# Fitting a minibinder to the DUSP6 rhodanese domain

How can a small protein cover a hydrophobic patch while accommodating the charged and polar groups around it? That is the problem posed by this site on the rhodanese domain of human dual specificity protein phosphatase 6 (DUSP6).

Target sequence: GNERLLLMDCRPQELYESSHIESAINVAIPGIMLRRLQKGNLPVRALFTRGEDRDRFTRRCGTDTVVLYDESSSDWNENTGGESVLGLLLKKLKDEGCRAFYLEGGFSKFQAEFSLHCE

Starting 76-residue minibinder: NEKEKEKARKLKEKLLKAALKEMPESERKNFLEIVSKIEPSGLIAPYLAILVHIFAKDEKIRKKILKKFKKILKNQ

Predicted structure:
Amino acid sequence: GNERLLLMDCRPQELYESSHIESAINVAIPGIMLRRLQKGNLPVRALFTRGEDRDRFTRRCGTDTVVLYDESSSDWNENTGGESVLGLLLKKLKDEGCRAFYLEGGFSKFQAEFSLHCE
Amino acid sequence: NEKEKEKARKLKEKLLKAALKEMPESERKNFLEIVSKIEPSGLIAPYLAILVHIFAKDEKIRKKILKKFKKILKNQ
């Protein structure tokens, strides 16, 4: 097949536009949407501002492995991680049937190890 | 282009062998299941490194694998 990792950058759009992991799509979650996400009434596809990114997510989320990252989160705390934006999004993705994981250390750690793969 | 695809395939094989050599058997199945679905590309090295961070639970083993990755990438 033609399956890959689907990288989802949860940082604000400004940071994503400055630099991000090659091929990552941006899903910046406004504070207003955070409450709807916590309530469970908001599907992940509704979080994309660009239709192109939503379409890529919709097409690939059932077959690709989704990897979320933010700027530098390095603490994995499942007991309290569900209250963070990243933790809530990860839970929501899993609830929707996606195979989803979180990249410890975020963009900062990736950039330090693989700067040539940041665009 | 087929030359780039073949280079990526060979790199995937080298990195995979290095990771599996160190991974305990309990982690290999899940790691392989995902790796087998990843098409070799110019992103194969960072993708496999991401998966090692996710699946290799023991910090010493994870660091050993990533050190091997670094060595392989330095040599091409």

All structures and binding outcomes here are computer predictions, not measurements. Each mutant alters the template, meaning the best binder so far.

## 1. K37P/Y47H

Binder Lys37, in helix 2, touches target Glu3 near the like-charged Arg99. Tyr47, in helix 3, touches target Leu5 and hydrogen-bonds to Ser23. Would K37P/Y47H hurt the binder's grip?

No, predicted binding holds steady, and the template stays. Pro37 makes a backbone hydrogen bond with Glu3, while His47 keeps Leu5 but loses the Ser23 bond. Gains and losses may cancel.

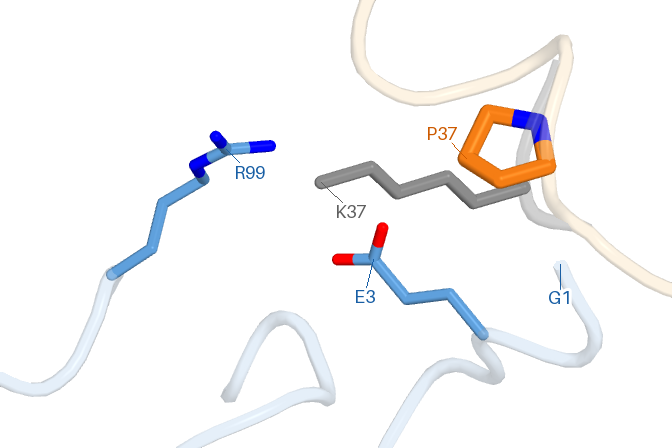
K37P beside target Gly1, Glu3 and Arg99, with the old side chain gray, the new one orange and target residues blue. Throughout, dashed lines are the polar contacts of just the one model drawn; some don't hold up in repeat predictions, and the text doesn't count them.

## 2. P46T/Y47H

Binder Pro46, in helix 3, rests against target Phe110, Phe114 and His117. Say we pair P46T with Y47H: gain, loss or no real change?

A predicted gain, and this becomes the template. Thr46 hydrogen-bonds to target Glu22 and His117, while His47 again touches Leu5. A hydroxyl plausibly suits this polar edge, though neither mutation is tested alone.

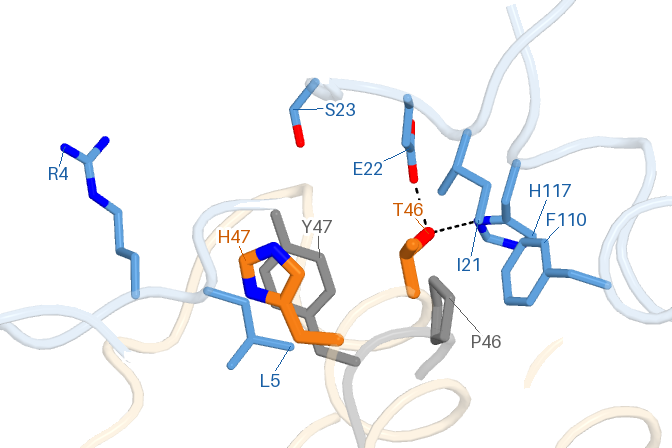
P46T/Y47H with target Leu5, Glu22, Ser23 and His117.

## 3. I54F/K70N

Binder Ile54, in helix 3, contacts target Val67 and Phe101. Lys70, in helix 4, touches target Phe114 and salt-bridges to Glu113. Can you predict how I54F/K70N affects complex formation?

It is predicted to be essentially unaffected, so neither mutation is kept. Phe54 additionally reaches target Tyr102, and Asn70 trades the salt bridge for a hydrogen bond to Glu113's backbone, perhaps an even exchange.

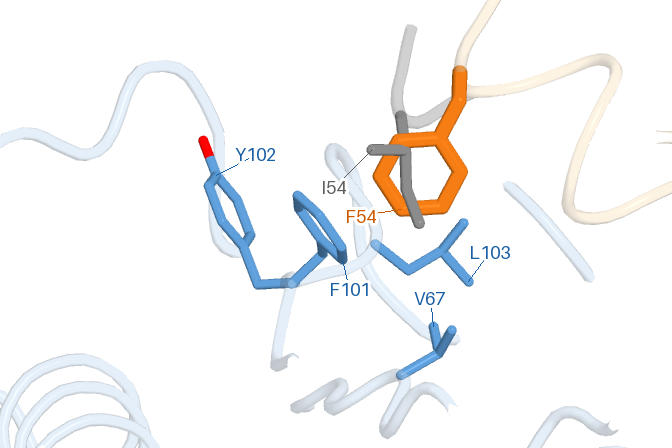
I54F with target Val67, Phe101 and Tyr102.

## 4. H47I/I50Y

Binder His47 touches target Leu5, while Ile50, one turn along, nestles among target Leu5, Leu7, Val67 and Phe110. Is H47I/I50Y a weaker or stronger partner?

Far weaker, the prediction says, and it is discarded. No reliable bound arrangement emerges, so contacts cannot explain the loss. Tyrosine may be too large and polar for that hydrophobic hollow.

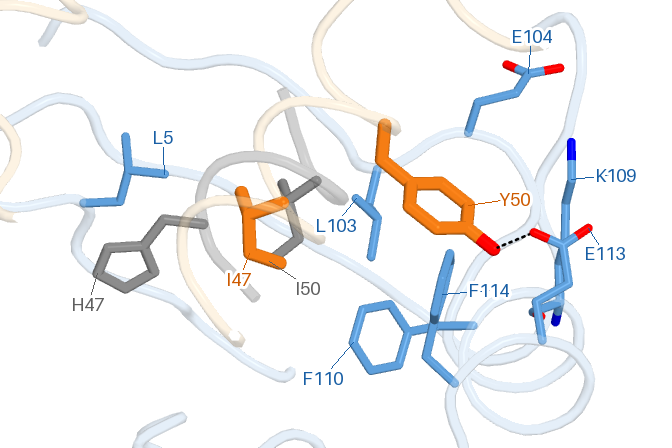
H47I/I50Y with target Leu5, Leu103 and Phe110.

## 5. H53E/I54D

In helix 3, binder His53 lies against target Leu103, and Ile54 against target Val67 and Phe101. Can you tell whether H53E/I54D compromises binding?

Yes, predicted binding is severely compromised, and the template stands. The binder cannot be placed with confidence. A likely cause is the cost of stripping water from carboxylates to set them against nonpolar side chains.

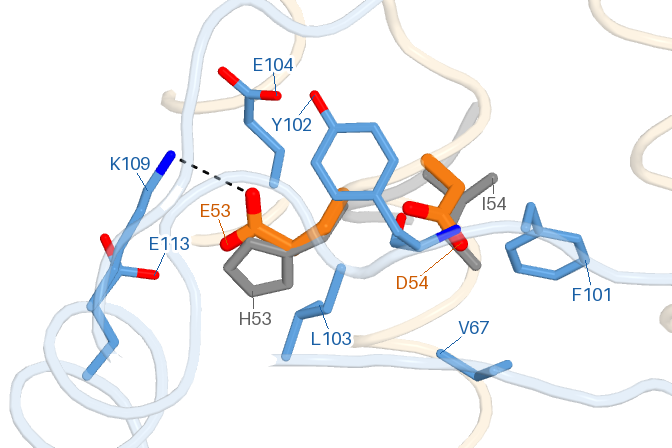
H53E/I54D with target Val67, Phe101 and Leu103.

## 6. I34P/K37P/L43H

Binder Ile34, in helix 2, touches target Thr65 and Phe101, and Lys37 bonds to target Glu3 through the backbone. Leu43, in helix 3, meets target Glu22 and Ser23. What does I34P/K37P/L43H do to the complex's strength?

It weakens the modelled complex and is dropped. Pro34 keeps its partners and His43 hydrogen-bonds to Glu22, but Pro37 moves to target Arg4, and binder positions 37 and 39 lose their backbone bonds with Glu3. Two prolines may distort helix 2 and the following loop.

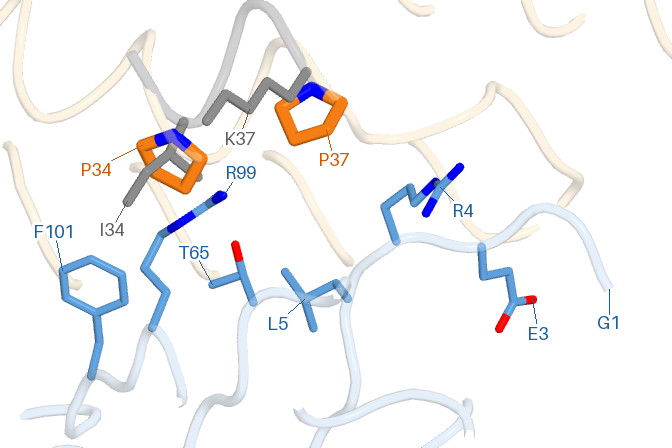
I34P/K37P with target Glu3, Arg4, Thr65 and Phe101.

## 7. K37N/I54L

Binder Lys37 holds target Glu3 close to Arg99, and Ile54 covers target Val67 and Phe101. Would K37N/I54L loosen the grip?

No, binding is expected to hold, and the template is unchanged. Asn37 preserves the backbone bond, while Leu54 exchanges Val67 for target Leu103. One hydrophobic contact seems to replace another.

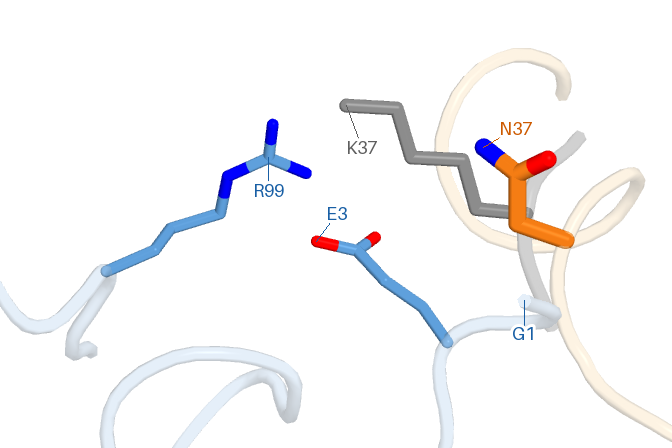
K37N with target Gly1, Glu3 and Arg99.

## 8. A45S/H53N

Binder Ala45, in helix 3, only grazes target His117, while His53 leans on target Leu103. Say we introduce A45S/H53N: gain, loss or neither?

No real change is predicted, and neither is retained. Asn53 keeps Leu103, and Ser45 hydrogen-bonds to His117, perhaps merely replacing a bond to water.

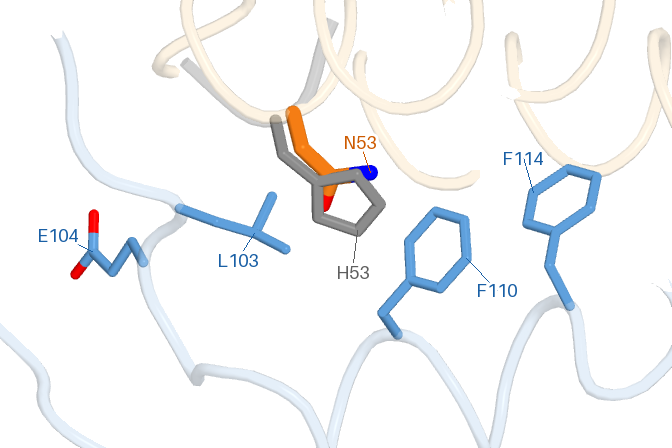
H53N with target Leu103, Glu104 and Phe110.

## 9. L16K/T46I

Binder Leu16, in helix 1, has no lasting target contact, whereas Thr46 hydrogen-bonds to target Glu22 and His117. What would you predict for L16K/T46I?

Complex formation is predicted to be disfavored, so the template stays. Ile46 touches target Ile21, Glu22, Phe110 and His117 but cannot make those hydrogen bonds. The missing hydroxyl is a likely cause, although Lys16 could also unsettle the binder's fold.

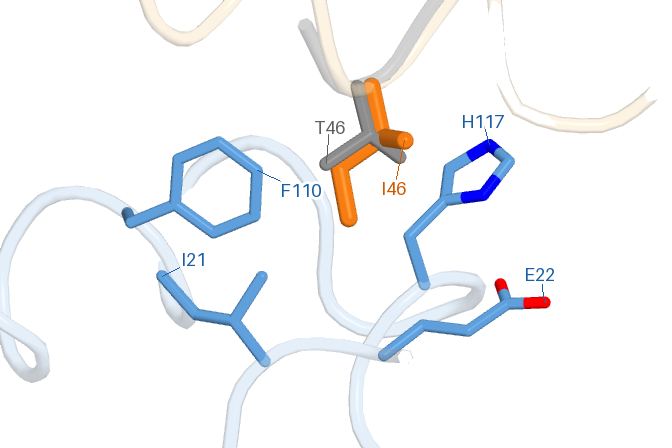
T46I with target Ile21, Glu22, Phe110 and His117.

## 10. E39G/A56V/E59D

Binder Glu39, in a loop, touches target Asn2 and shares a backbone bond with Glu3. The binder's Ala56 (loop) and Glu59 (helix 4) lack steady target partners. Is E39G/A56V/E59D a weaker or stronger binder?

Slightly stronger, by prediction, and it becomes the template. Gly39 makes backbone bonds with target Gly1 and Glu3, Asp59 salt-bridges to target Lys109, and Val56 stays uninvolved. Either glycine's flexibility or the new charge pair could help.

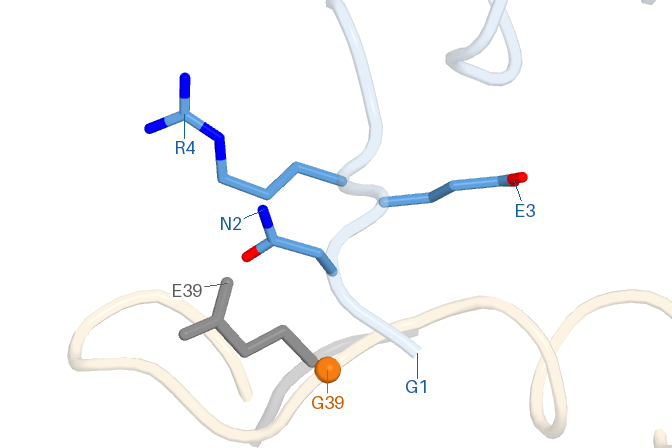
E39G with target Gly1, Asn2, Glu3 and Arg4.

## 11. I38L/I50V

Binder Ile38, in the loop after helix 2, touches target Arg4 and Leu5, and Ile50 occupies the hydrophobic hollow. Does I38L/I50V compromise binding?

It doesn't; predicted binding strengthens slightly, and both mutations join the template. Each position keeps its partners, and binder Leu73 now reaches target Leu116. The contacts say little about why, though the fit may be easier.

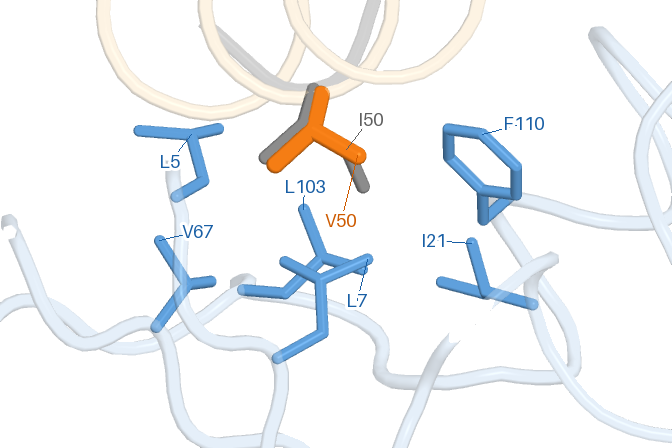
I50V with target Leu5, Leu7, Val67 and Phe110.

## 12. L43T/I54M

Binder Leu43 borders target Glu22 and Ser23, while Ile54 sits on target Val67 and Phe101. What does L43T/I54M do to the complex?

Nothing notable is predicted, so it is set aside. Thr43 retains only Glu22, and Met54 keeps both partners. Position 54 apparently accepts varied hydrophobic shapes.

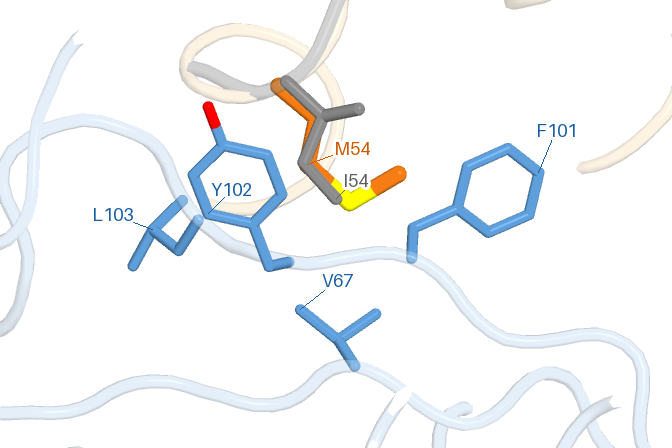
I54M with target Val67 and Phe101.

## 13. E22I/L43H

The binder's own Glu22, in helix 1, makes no steady target contact, while Leu43 adjoins the target's Glu22 and Ser23. Would E22I/L43H hurt the grip?

No, computed binding stays level, and the template remains. His43 keeps both neighbors and hydrogen-bonds to target Glu22, possibly gaining little because water competes at this edge.

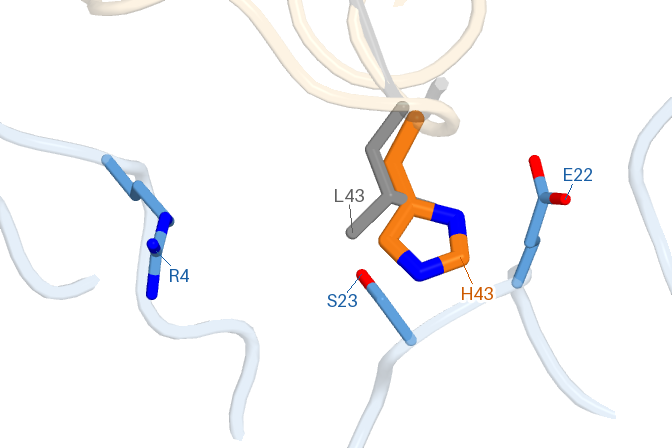
L43H with target Arg4, Glu22 and Ser23.

## 14. L43Y/V50F

Binder Leu43 meets target Glu22 and Ser23, and Val50 contacts target Leu5, Leu7, Val67 and Phe110. Say we build L43Y/V50F: gain, loss or no real change?

A large predicted loss, and it is discarded. Tyr43 keeps the same partners, while Phe50 leaves Leu5 and adds target Ile21, Tyr69 and Leu103. Despite touching more residues, the ring probably keeps helix 3 from seating well.

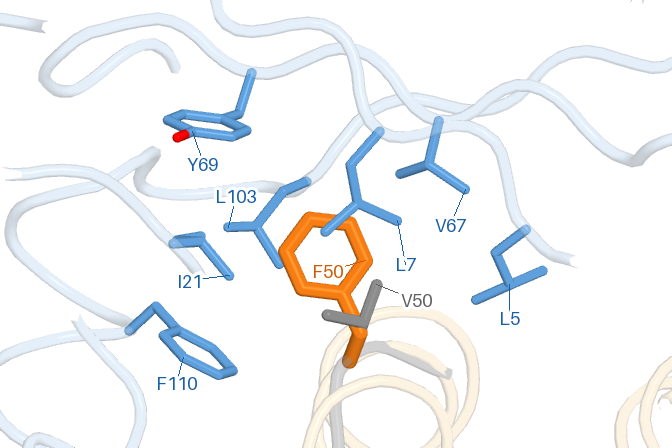
V50F with target Leu7, Ile21, Val67, Tyr69 and Leu103.

## 15. S41T/L43H

Binder Ser41, in a loop, has no regular target partner, and Leu43 lies beside target Glu22 and Ser23. How do you predict S41T/L43H affects complex formation?

It is predicted to be slightly disfavored, and neither mutation is kept. Thr41 touches target Arg4 and His43 bonds to target Glu22, but binder His53 loses its packing against target Leu103 and Glu113. Since mutant 13 tolerates L43H, Thr41 is the likelier cause.

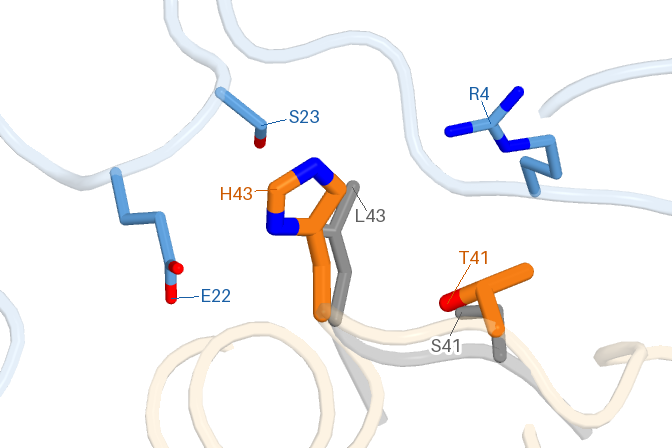
S41T/L43H with target Arg4, Glu22 and Ser23.

## 16. H53Q/R62K

Binder His53 now touches target Leu103, Lys109 and Phe110 and hydrogen-bonds to Glu113. Arg62, in helix 4, salt-bridges to that same glutamate. Is H53Q/R62K a weaker or stronger partner?

Neither, in the prediction, so the template stands. Gln53 keeps only Leu103, and Lys62 loses the salt bridge. These links may contribute little, or binder Lys70's renewed contact with Glu113 may compensate.

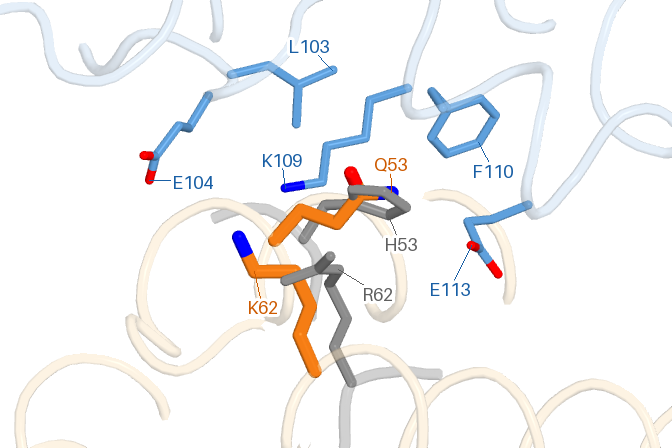
H53Q/R62K with target Leu103, Lys109 and Glu113.

## 17. G39E/D59E

Binder Gly39 bonds to the backbone of target Gly1 and Glu3, while Asp59 now only brushes target Lys109. Can you tell whether G39E/D59E compromises binding?

Yes, predicted binding slips slightly, and the template stays. Glu39 keeps the Glu3 bond but loses Gly1, and Glu59 has no steady contact. This reversal suggests that mutant 10 benefits from Gly39, Asp59 or both.

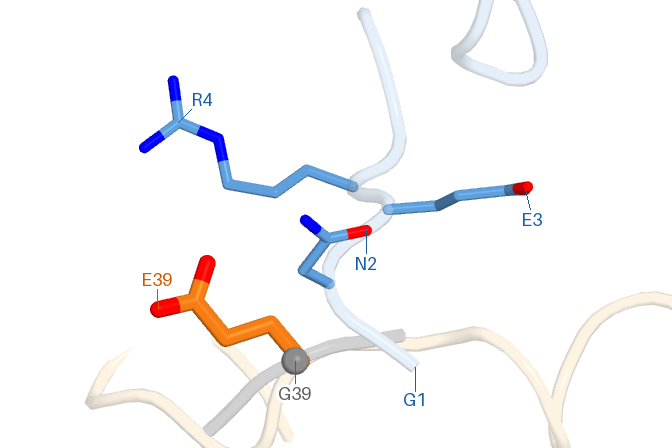
G39E with target Gly1, Asn2 and Glu3.

## What this target wants

The best design is mutant 11, which carries I38L/E39G/P46T/Y47H/I50V/A56V/E59D and is predicted to bind far better than the start.

Final sequence: NEKEKEKARKLKEKLLKAALKEMPESERKNFLEIVSKLGPSGLIATHLAVLVHIFVKDDKIRKKILKKFKKILKNQ

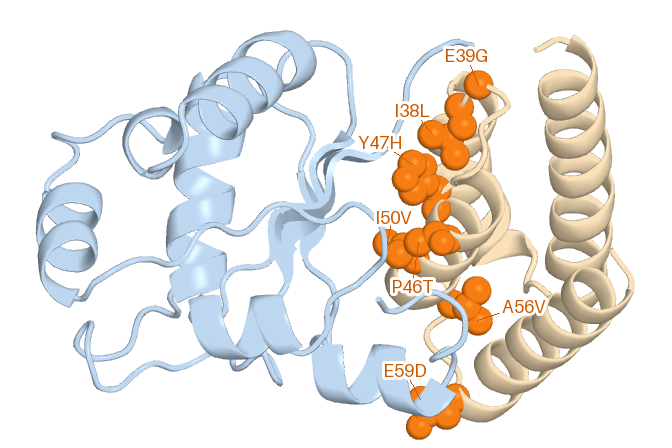
The final complex, with the target pale blue, the binder pale orange and side chains that differ from the start as orange spheres.

The predictions favor a binder whose helix 3 covers the target's hydrophobic patch. Position 50 suits a compact aliphatic side chain, valine or isoleucine, against target Leu5, Leu7, Val67 and Phe110. Position 54, over target Phe101, accepts isoleucine, leucine, methionine or phenylalanine. Helix 4 extends the cover to target Phe114 through binder Leu66, Phe69 and Leu73.

At the rim, the predictions favor threonine at binder position 46, bonding to target Glu22 and His117, and more tentatively glycine at 39, pairing with the target's backbone. Extra hydrogen bonds from positions 43 and 45 bring no evident gain.

Because the mutations come in groups, the cautions are inferences: avoid aromatic rings at binder position 50, paired acids at 53 and 54, paired prolines in helix 2, and loss of the hydroxyl at 46.